Computational mutants of a minibinder against a DUF550 domain-containing protein from Aeromonas

The target is a DUF550 domain-containing protein from Aeromonas, and the binder is an 84-residue minibinder. Every structure and every verdict below is computed, read from predicted complexes and not measured, so whether any of these designs really binds is unknown.

Target sequence: MPLLTLLQEQRVFSVSAFGPAPRLHGVLEHLKKELAEAQESPGDVTEWADCFLLCVDGALRAGGDPLHIDAYMSHGIMPEESKVQDGWSFDDIHFELSALEGKIHQWRPWAVMAYRIWLAAYHHGHQKLIPAAAAKLAINKSRTWPDWRKVAIDQAIEHIKD
Starting binder, the first incumbent: MRELTEEEKEAVLKYFKRRYPMEEAFISHIVDSGEALRDELEFVADTIALKFKDKGIDPEAILDYLIEEYSPYVERKIRERLRR

Modelled complex:
Amino acid sequence: MPLLTLLQEQRVFSVSAFGPAPRLHGVLEHLKKELAEAQESPGDVTEWADCFLLCVDGALRAGGDPLHIDAYMSHGIMPEESKVQDGWSFDDIHFELSALEGKIHQWRPWAVMAYRIWLAAYHHGHQKLIPAAAAKLAINKSRTWPDWRKVAIDQAIEHIKD
Amino acid sequence: MRELTEEEKEAVLKYFKRRYPMEEAFISHIVDSGEALRDELEFVADTIALKFKDKGIDPEAILDYLIEEYSPYVERKIRERLRR
């Protein structure tokens, strides 16, 4: 699945499941939780996929157009083709997270974080993050989610577990 | 706002090139989409200023420098596209 298609599908799913409001503090809090999980289990591609989808969702909810997010993030430069020389340690990721935290209502910070996650996943052995994110989106679409109208706007929304 | 020293310019540019794929990826996007270079670099300049917080470098000085550094590159890419 191309990244642009993933962005478009994530937007449709996210608005349906979590409502049209930006909810960016909730997205940020969820990203912090998933990043901690990726740090505990960096060999688990599904943790990286969760982080990536949250960054993409943040960019979309902060008003980013899918076409601009796609171009701004990579313009078709895969992590293995990137001239970026570092920035994939968890300390580097947490630094970028602190920069994002001050600017969550702008879409470009979320897109930068999404690429950082993509690059870091690659350097932690995950060459197929975009397919993994697409598979995770399909799983999320099949889950039961609480009524977003009943969840505080600044809180993460988590699926209902059986 | 003070201007960057030559040493600070070197450190800023080195850090930018090491950490961000922007030089080739989305500067090319600017040429295709008409997005302003300042808008594309603003967050990155703020992030670099945070990295160099102990040196007291103002994010606007970083932004102005990066715009100055990359404006010739953008102009060249626009000319290359118009030569079809």

What R19Q and H29K together produce, where the target is concerned, is much weaker predicted binding. In the incumbent, R19 on the binder's first helix forms salt bridges with the target's D86 and D92, and H29 on the second helix packs against A71 and H75. The mutant has no pose reliable enough to show what replaces these contacts. One possible reason is that K29 brings a full charge to a spot where H29 was packing, but the pair is not separated. The incumbent stays.

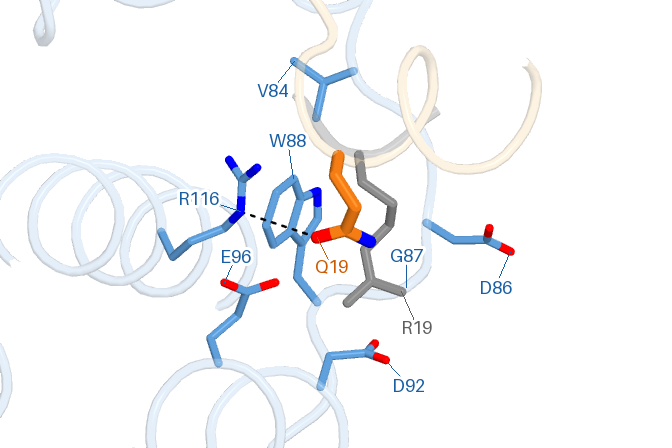
The R19Q mutation in close-up, with the old side chain in gray, the new one in orange and the target's V84, D86, G87, W88, D92, E96 and R116 in blue. In every panel, a dashed line is a polar contact in that particular model; only those that persist from model to model count as bonds in the text.

Predicted binding affinity following E23V and F26Y turns out much higher. Both residues lie on the second helix. E23 has no steady partner on the target, whereas V23 lightly touches Y72 and V112. F26 packs on Y72 alone; Y26 keeps that contact, adds H68 and A71, and hydrogen-bonds to H68. The added hydroxyl plausibly helps, since it lets an aromatic side chain also satisfy a polar neighbor. The whole pose shifts, however, so neither mutation can be credited alone. Both are carried forward in the new incumbent.

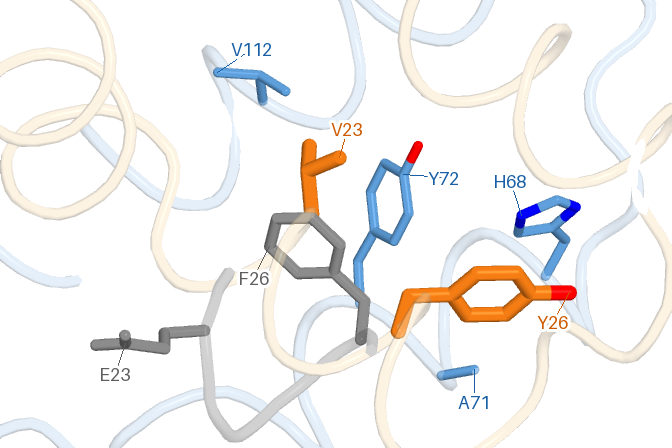
The F26Y and E23V mutations in close-up, with the target's H68, A71, Y72 and V112.

Looking at D39E with L50E, both on the third helix, the predicted binding verdict is unfavorable. E39 gains a salt bridge with the target's R108, which D39 only grazes. L50 packs on F95, while E50 hardly meets it, and E40 loses its hydrogen bond to H68. A likely reason is that a charged side chain suits the nonpolar ring of F95 poorly, and the new salt bridge does not make up for it. The incumbent is kept.

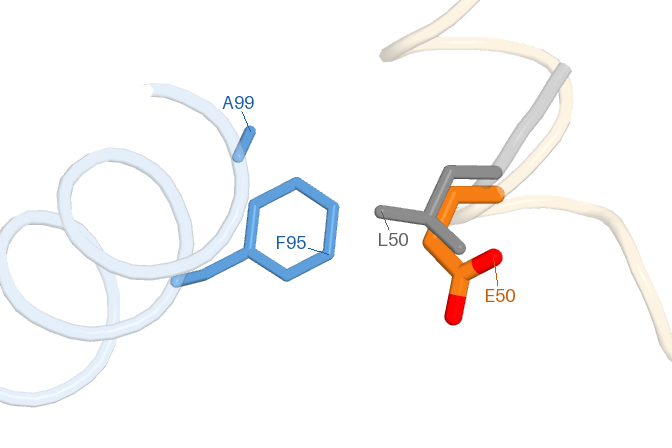
The L50E mutation in close-up, with the target's F95 and A99.

The M22L, A25V variant, set against the running best, is predicted to be a much weaker binder of the target. On the second helix, M22 packs on the target's Y72, V112 and Y115; L22 keeps the two tyrosines but loses V112. Residue 25 packs on H75 before and after. Elsewhere R19 even gains a salt bridge with E96. These contacts do not explain so large a drop, and neither mutation is adopted.

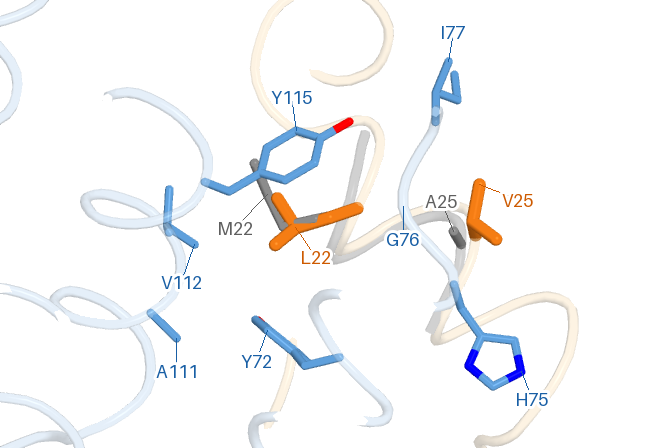
The M22L and A25V mutations in close-up, with the target's Y72, H75, G76, I77, A111, V112 and Y115.

What E40S and F43A produce, where the target is concerned, is again much weaker predicted binding. On the third helix, E40 forms a salt bridge with the target's R108 and hydrogen bonds to H68 and Y72, while F43 packs on R108, P109 and V112. In the mutant the pose moves, S40 comes only loosely near W148 and R149, and A43 has no steady contact. The simplest inference is that the two small replacements give up both the charge and the aromatic bulk at this patch. The incumbent remains.

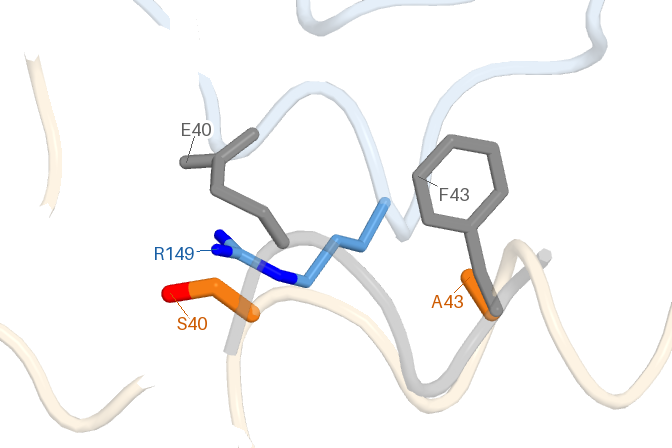
The F43A and E40S mutations in close-up, with the old binder laid onto the new pose and the target's R149 drawn.

Predicted binding affinity following R19I and D46K turns out far lower. R19 forms a salt bridge with the target's D92, and its side chain hydrogen-bonds to the backbone of G87; D46, on the third helix, forms a salt bridge with K103. The model of the mutant is too uncertain to read contacts from. K46 would set one positive charge against another at K103, which may contribute, though R19I changes at the same time. Neither is carried forward.

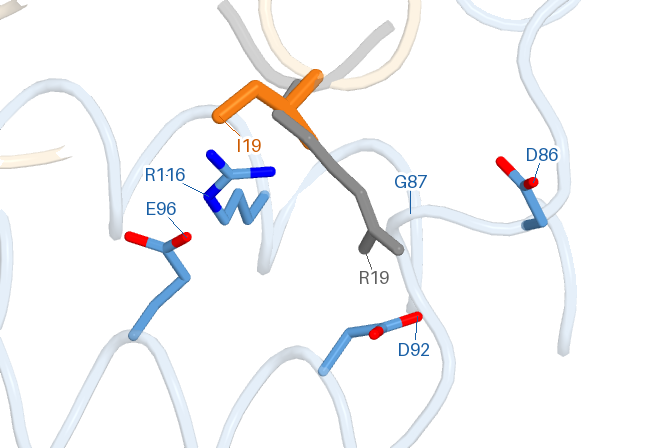
The R19I mutation in close-up, with the variant laid onto the earlier design's pose and the target's D86, G87, D92, E96 and R116.

Looking at Y26W with F43V, the predicted binding verdict is strongly unfavorable. Y26 hydrogen-bonds to the target's H68 and packs on H68, A71 and Y72, and F43 covers R108, P109 and V112. No dependable pose emerges for the mutant, so the fate of these contacts is unknown. V43 is smaller than phenylalanine and has no ring, which would leave less to pack with. The incumbent is unchanged.

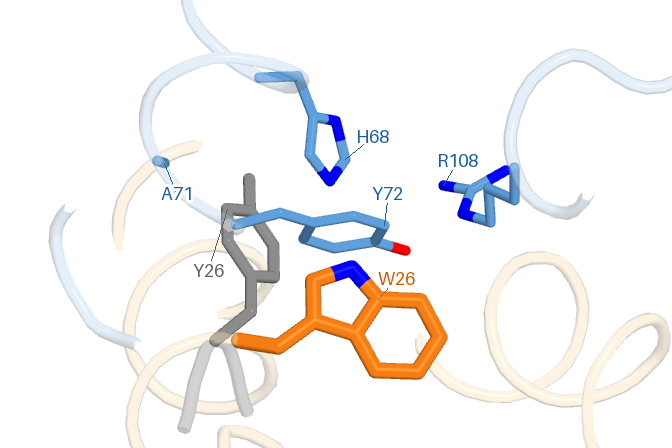
The Y26W mutation in close-up, with the variant laid onto the earlier design's pose and the target's H68, A71, Y72 and R108.

The R19F, F43M variant, set against the running best, is predicted to be a much weaker binder of the target. M43 still packs on the target's R108, P109 and V112, and its backbone gains a hydrogen bond to K103. F19 packs on W88 and D92 and keeps the backbone hydrogen bond to R116, but the salt bridge with D92 is gone, as is the hydrogen bond between Y26 and H68. One reason may be that F19 offers D92 no polar group. Both mutations are dropped.

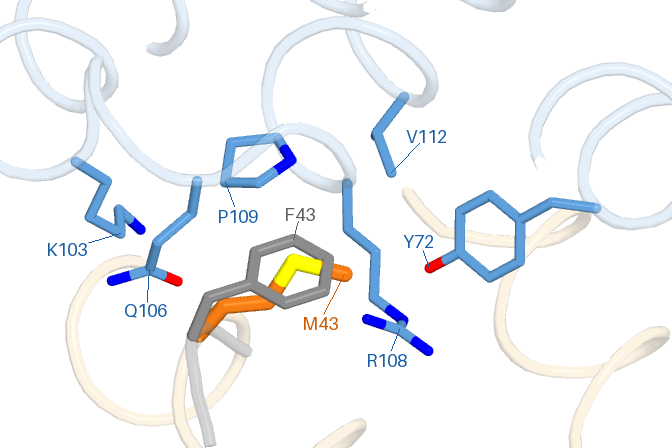
The F43M mutation in close-up, with the target's Y72, K103, Q106, R108, P109 and V112.

What K17V and R19Y produce, where the target is concerned, is much weaker predicted binding. Both sit on the first helix. K17 has no steady contact with the target, while R19 is engaged with G87, D92 and R116. The mutant's pose cannot be trusted, so the contacts give no explanation, and the loss cannot be assigned to either residue. The incumbent stands.

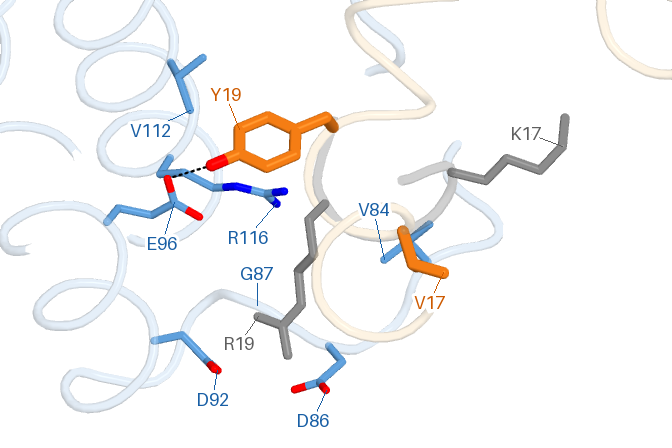
The R19Y and K17V mutations in close-up, with the target's V84, D86, G87, D92, E96, V112 and R116.

Predicted binding affinity following M22V and A25G turns out far lower. V22 still packs on the target's Y72 and Y115 and picks up G76, but it loses V112. G25 only brushes H75, against which A25 packs. Both new side chains are smaller, so a thinner nonpolar surface on the second helix is a reasonable, if partial, explanation. The incumbent is retained.

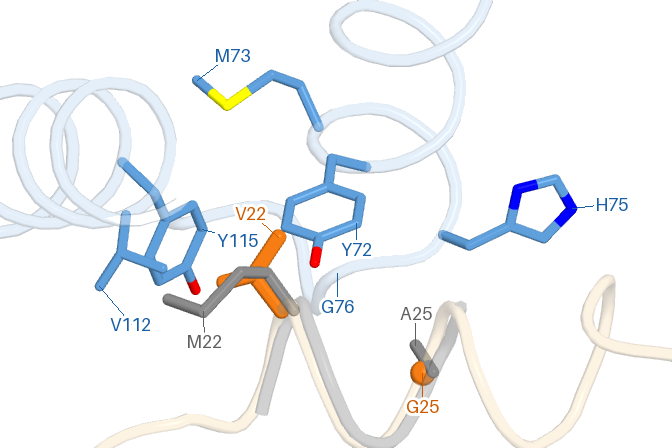
The M22V and A25G mutations in close-up, with the target's Y72, M73, H75, G76, V112 and Y115.

Looking at M22T with Y26E, the predicted binding verdict is strongly unfavorable. T22 holds on to the target's Y115 but loses Y72 and V112. E26 still packs on Y72, yet gives up A71 and both the packing and the hydrogen bond with H68. The likely problem is polarity: a short polar side chain and a charged one replace a nonpolar and an aromatic one. Neither mutation is kept.

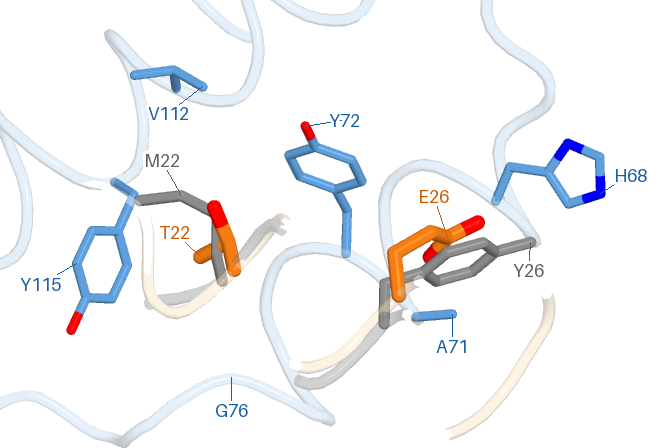
The M22T and Y26E mutations in close-up, with the target's H68, A71, Y72, G76, V112 and Y115.

The F43I, K51M variant, set against the running best, is predicted to be a much weaker binder of the target. M51 packs on the target's F95 just as K51 does. I43 keeps R108 and P109 and gains a backbone hydrogen bond to K103, but loses V112, and the hydrogen bonds from Y26 and E40 to H68 disappear. The missing aromatic ring at 43 may be part of the cause, though K51M is not excluded. The incumbent continues.

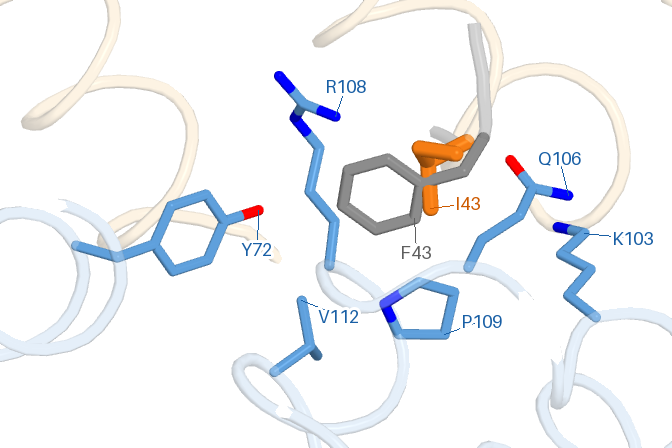
The F43I mutation in close-up, with the target's Y72, K103, Q106, R108, P109 and V112.

What Y15N and F43L produce, where the target is concerned, is much weaker predicted binding. Y15, on the first helix, makes only slight contact with the target's F95 and E96, whereas F43 packs firmly on R108, P109 and V112. The mutant yields no believable pose. L43 is nonpolar but not aromatic, so the lost ring is a candidate reason, with Y15N as a possible accomplice. The incumbent is not replaced.

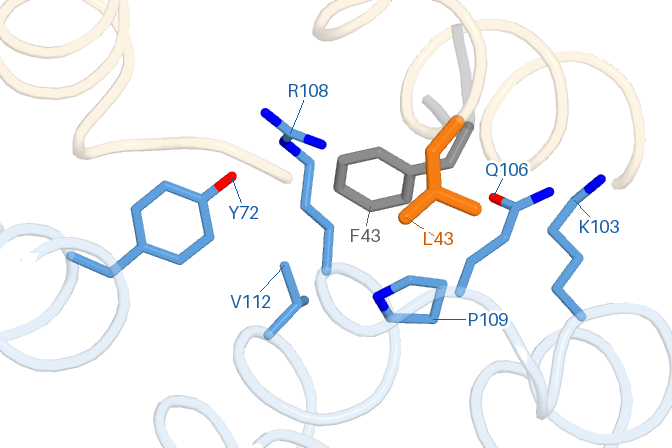
The F43L mutation in close-up, with the variant laid onto the earlier design's pose and the target's Y72, K103, Q106, R108, P109 and V112.

Predicted binding affinity following R19Q and L50M turns out higher. Q19 gives up the salt bridge with the target's D92 but hydrogen-bonds to both D92 and R116, and its backbone hydrogen bond to R116 persists. M50 packs on A99 where L50 packs on F95, and nearby T47 gains contacts with F95, A99 and K103. A neutral amide can hydrogen-bond with acidic and basic neighbors alike, which may favor Q19 here. The two mutations arrive together, so the gain belongs to the pair, and both enter the new incumbent.

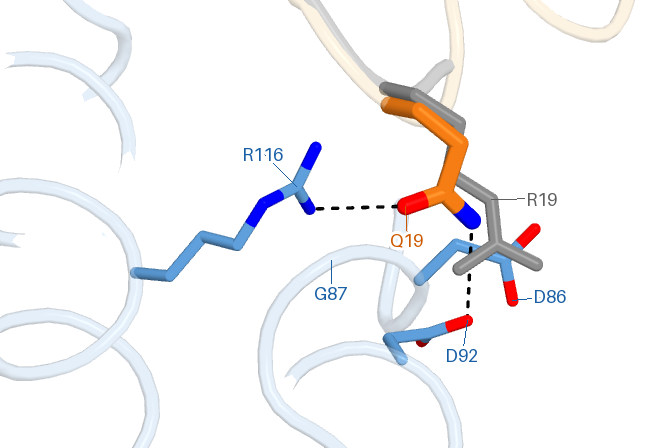
The R19Q mutation in close-up, with the target's D86, G87, D92 and R116.

Looking at R18E with M22D, the predicted binding verdict is strongly unfavorable. R18, on the first helix, forms a salt bridge with the target's D86, and M22 packs on Y72, V112 and Y115. The mutant's pose is too doubtful to interpret. Both mutations introduce negative charge, one facing an acid and the other among largely nonpolar contacts, which is a plausible reason for the loss. The incumbent is kept.

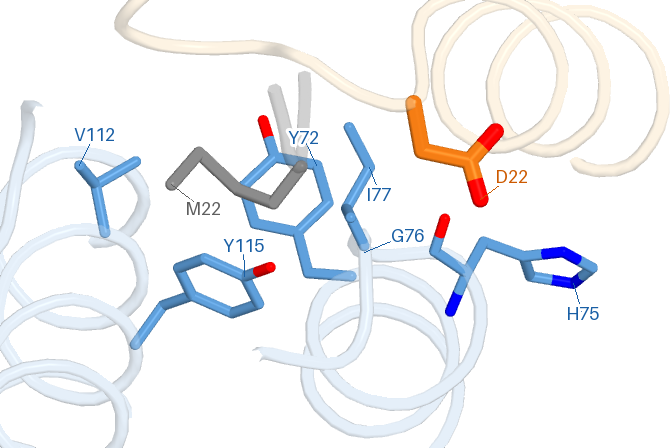
The M22D mutation in close-up, with the variant laid onto the earlier design's pose and the target's Y72, H75, G76, I77, V112 and Y115.

The Q19H, V23L variant, set against the running best, is predicted to be a roughly equivalent binder of the target. H19 exchanges the side-chain hydrogen bonds to D92 and R116 for one to W88, packs on W88 and D92, and keeps the backbone hydrogen bond to R116. L23 holds Y72 and adds V112. Contacts lost and gained may simply balance. With no clear gain, Q19 and V23 stay in the incumbent.

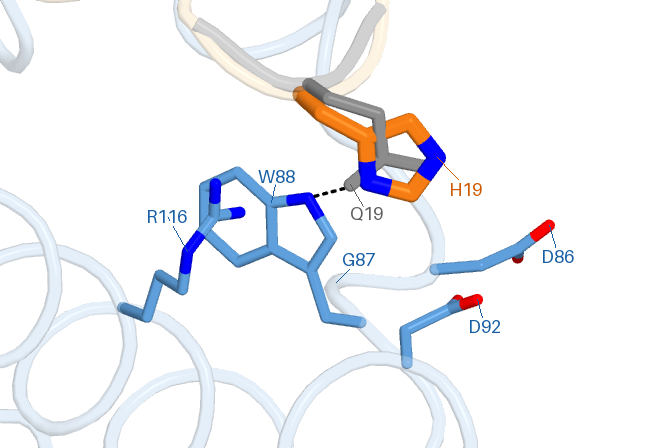
The Q19H mutation in close-up, with the target's D86, G87, W88, D92 and R116.

What Q19I and K51A produce, where the target is concerned, is much weaker predicted binding. Q19 hydrogen-bonds to the target's D92 and R116, and K51 packs on F95 from the third helix. No reliable pose is available for the mutant. The side chain of I19 cannot hydrogen-bond, which may matter beside two charged residues, but K51A also shortens a contacting side chain. Neither is adopted.

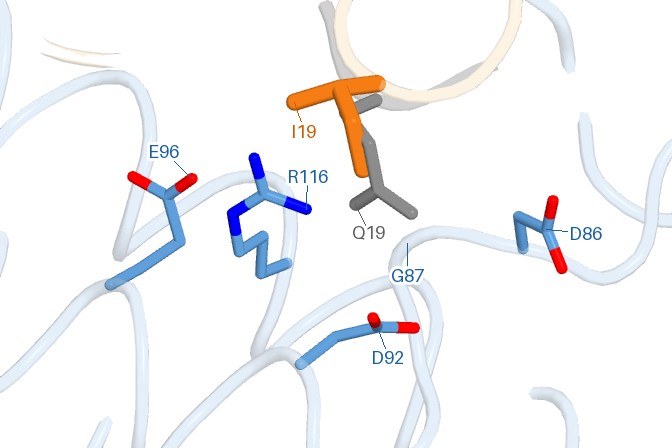
The Q19I mutation in close-up, with the variant laid onto the earlier design's pose and the target's D86, G87, D92, E96 and R116.

The best design overall is therefore the mutant carrying R19Q, E23V, F26Y and L50M, which is predicted to bind far better than the starting binder.

Final binder sequence: MRELTEEEKEAVLKYFKRQYPMVEAYISHIVDSGEALRDELEFVADTIAMKFKDKGIDPEAILDYLIEEYSPYVERKIRERLRR

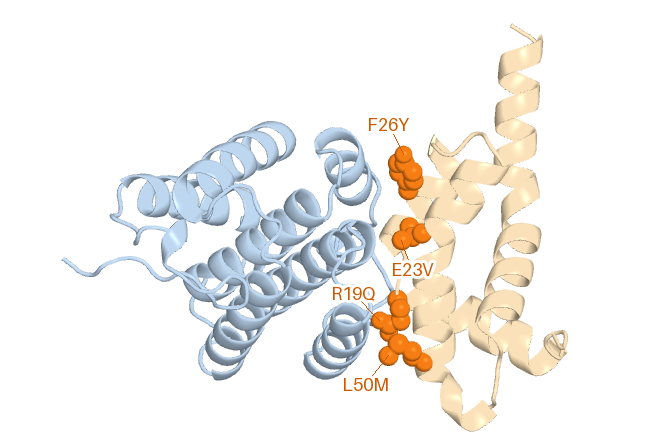
The whole final complex, with the target in pale blue, the binder in pale orange and the side chains that differ from the start as orange spheres.

Taken together, the predictions favor a binder that presents an aromatic and nonpolar surface edged with well-matched polar groups. Position 43 makes the most consistent case: alanine, valine, methionine, isoleucine and leucine all accompany large predicted losses, each with a different partner mutation, so phenylalanine facing the target's R108, P109 and V112 is best left alone. Position 22 favors methionine against Y72, V112 and Y115; leucine, valine, threonine and aspartate all fare badly, though never tested alone. Position 26 favors tyrosine, which combines packing with a hydrogen bond to H68, and tryptophan and glutamate both appear in much weaker mutants.

Around the edge, charge and polarity need to match. The predictions favor R18 opposite D86, D46 opposite K103, and E40 near R108, H68 and Y72, though each was altered only alongside another residue. Position 19 favors a side chain able to hydrogen-bond near D92 and R116: glutamine serves in the final design and histidine looks equivalent, while isoleucine and phenylalanine coincide with large losses. Tyrosine does too, so a hydroxyl alone is no guarantee. Position 50 accepts leucine or methionine near F95 and A99, but glutamate appears in a weaker mutant. Position 23 accepts valine or leucine beside Y72.

What to avoid, on this evidence, is trimming or charging the nonpolar patch and placing like charges face to face. More tentatively, A25, H29 and K51 are also better left unchanged, since every mutant that altered them is predicted to be much weaker, though always with a second mutation present.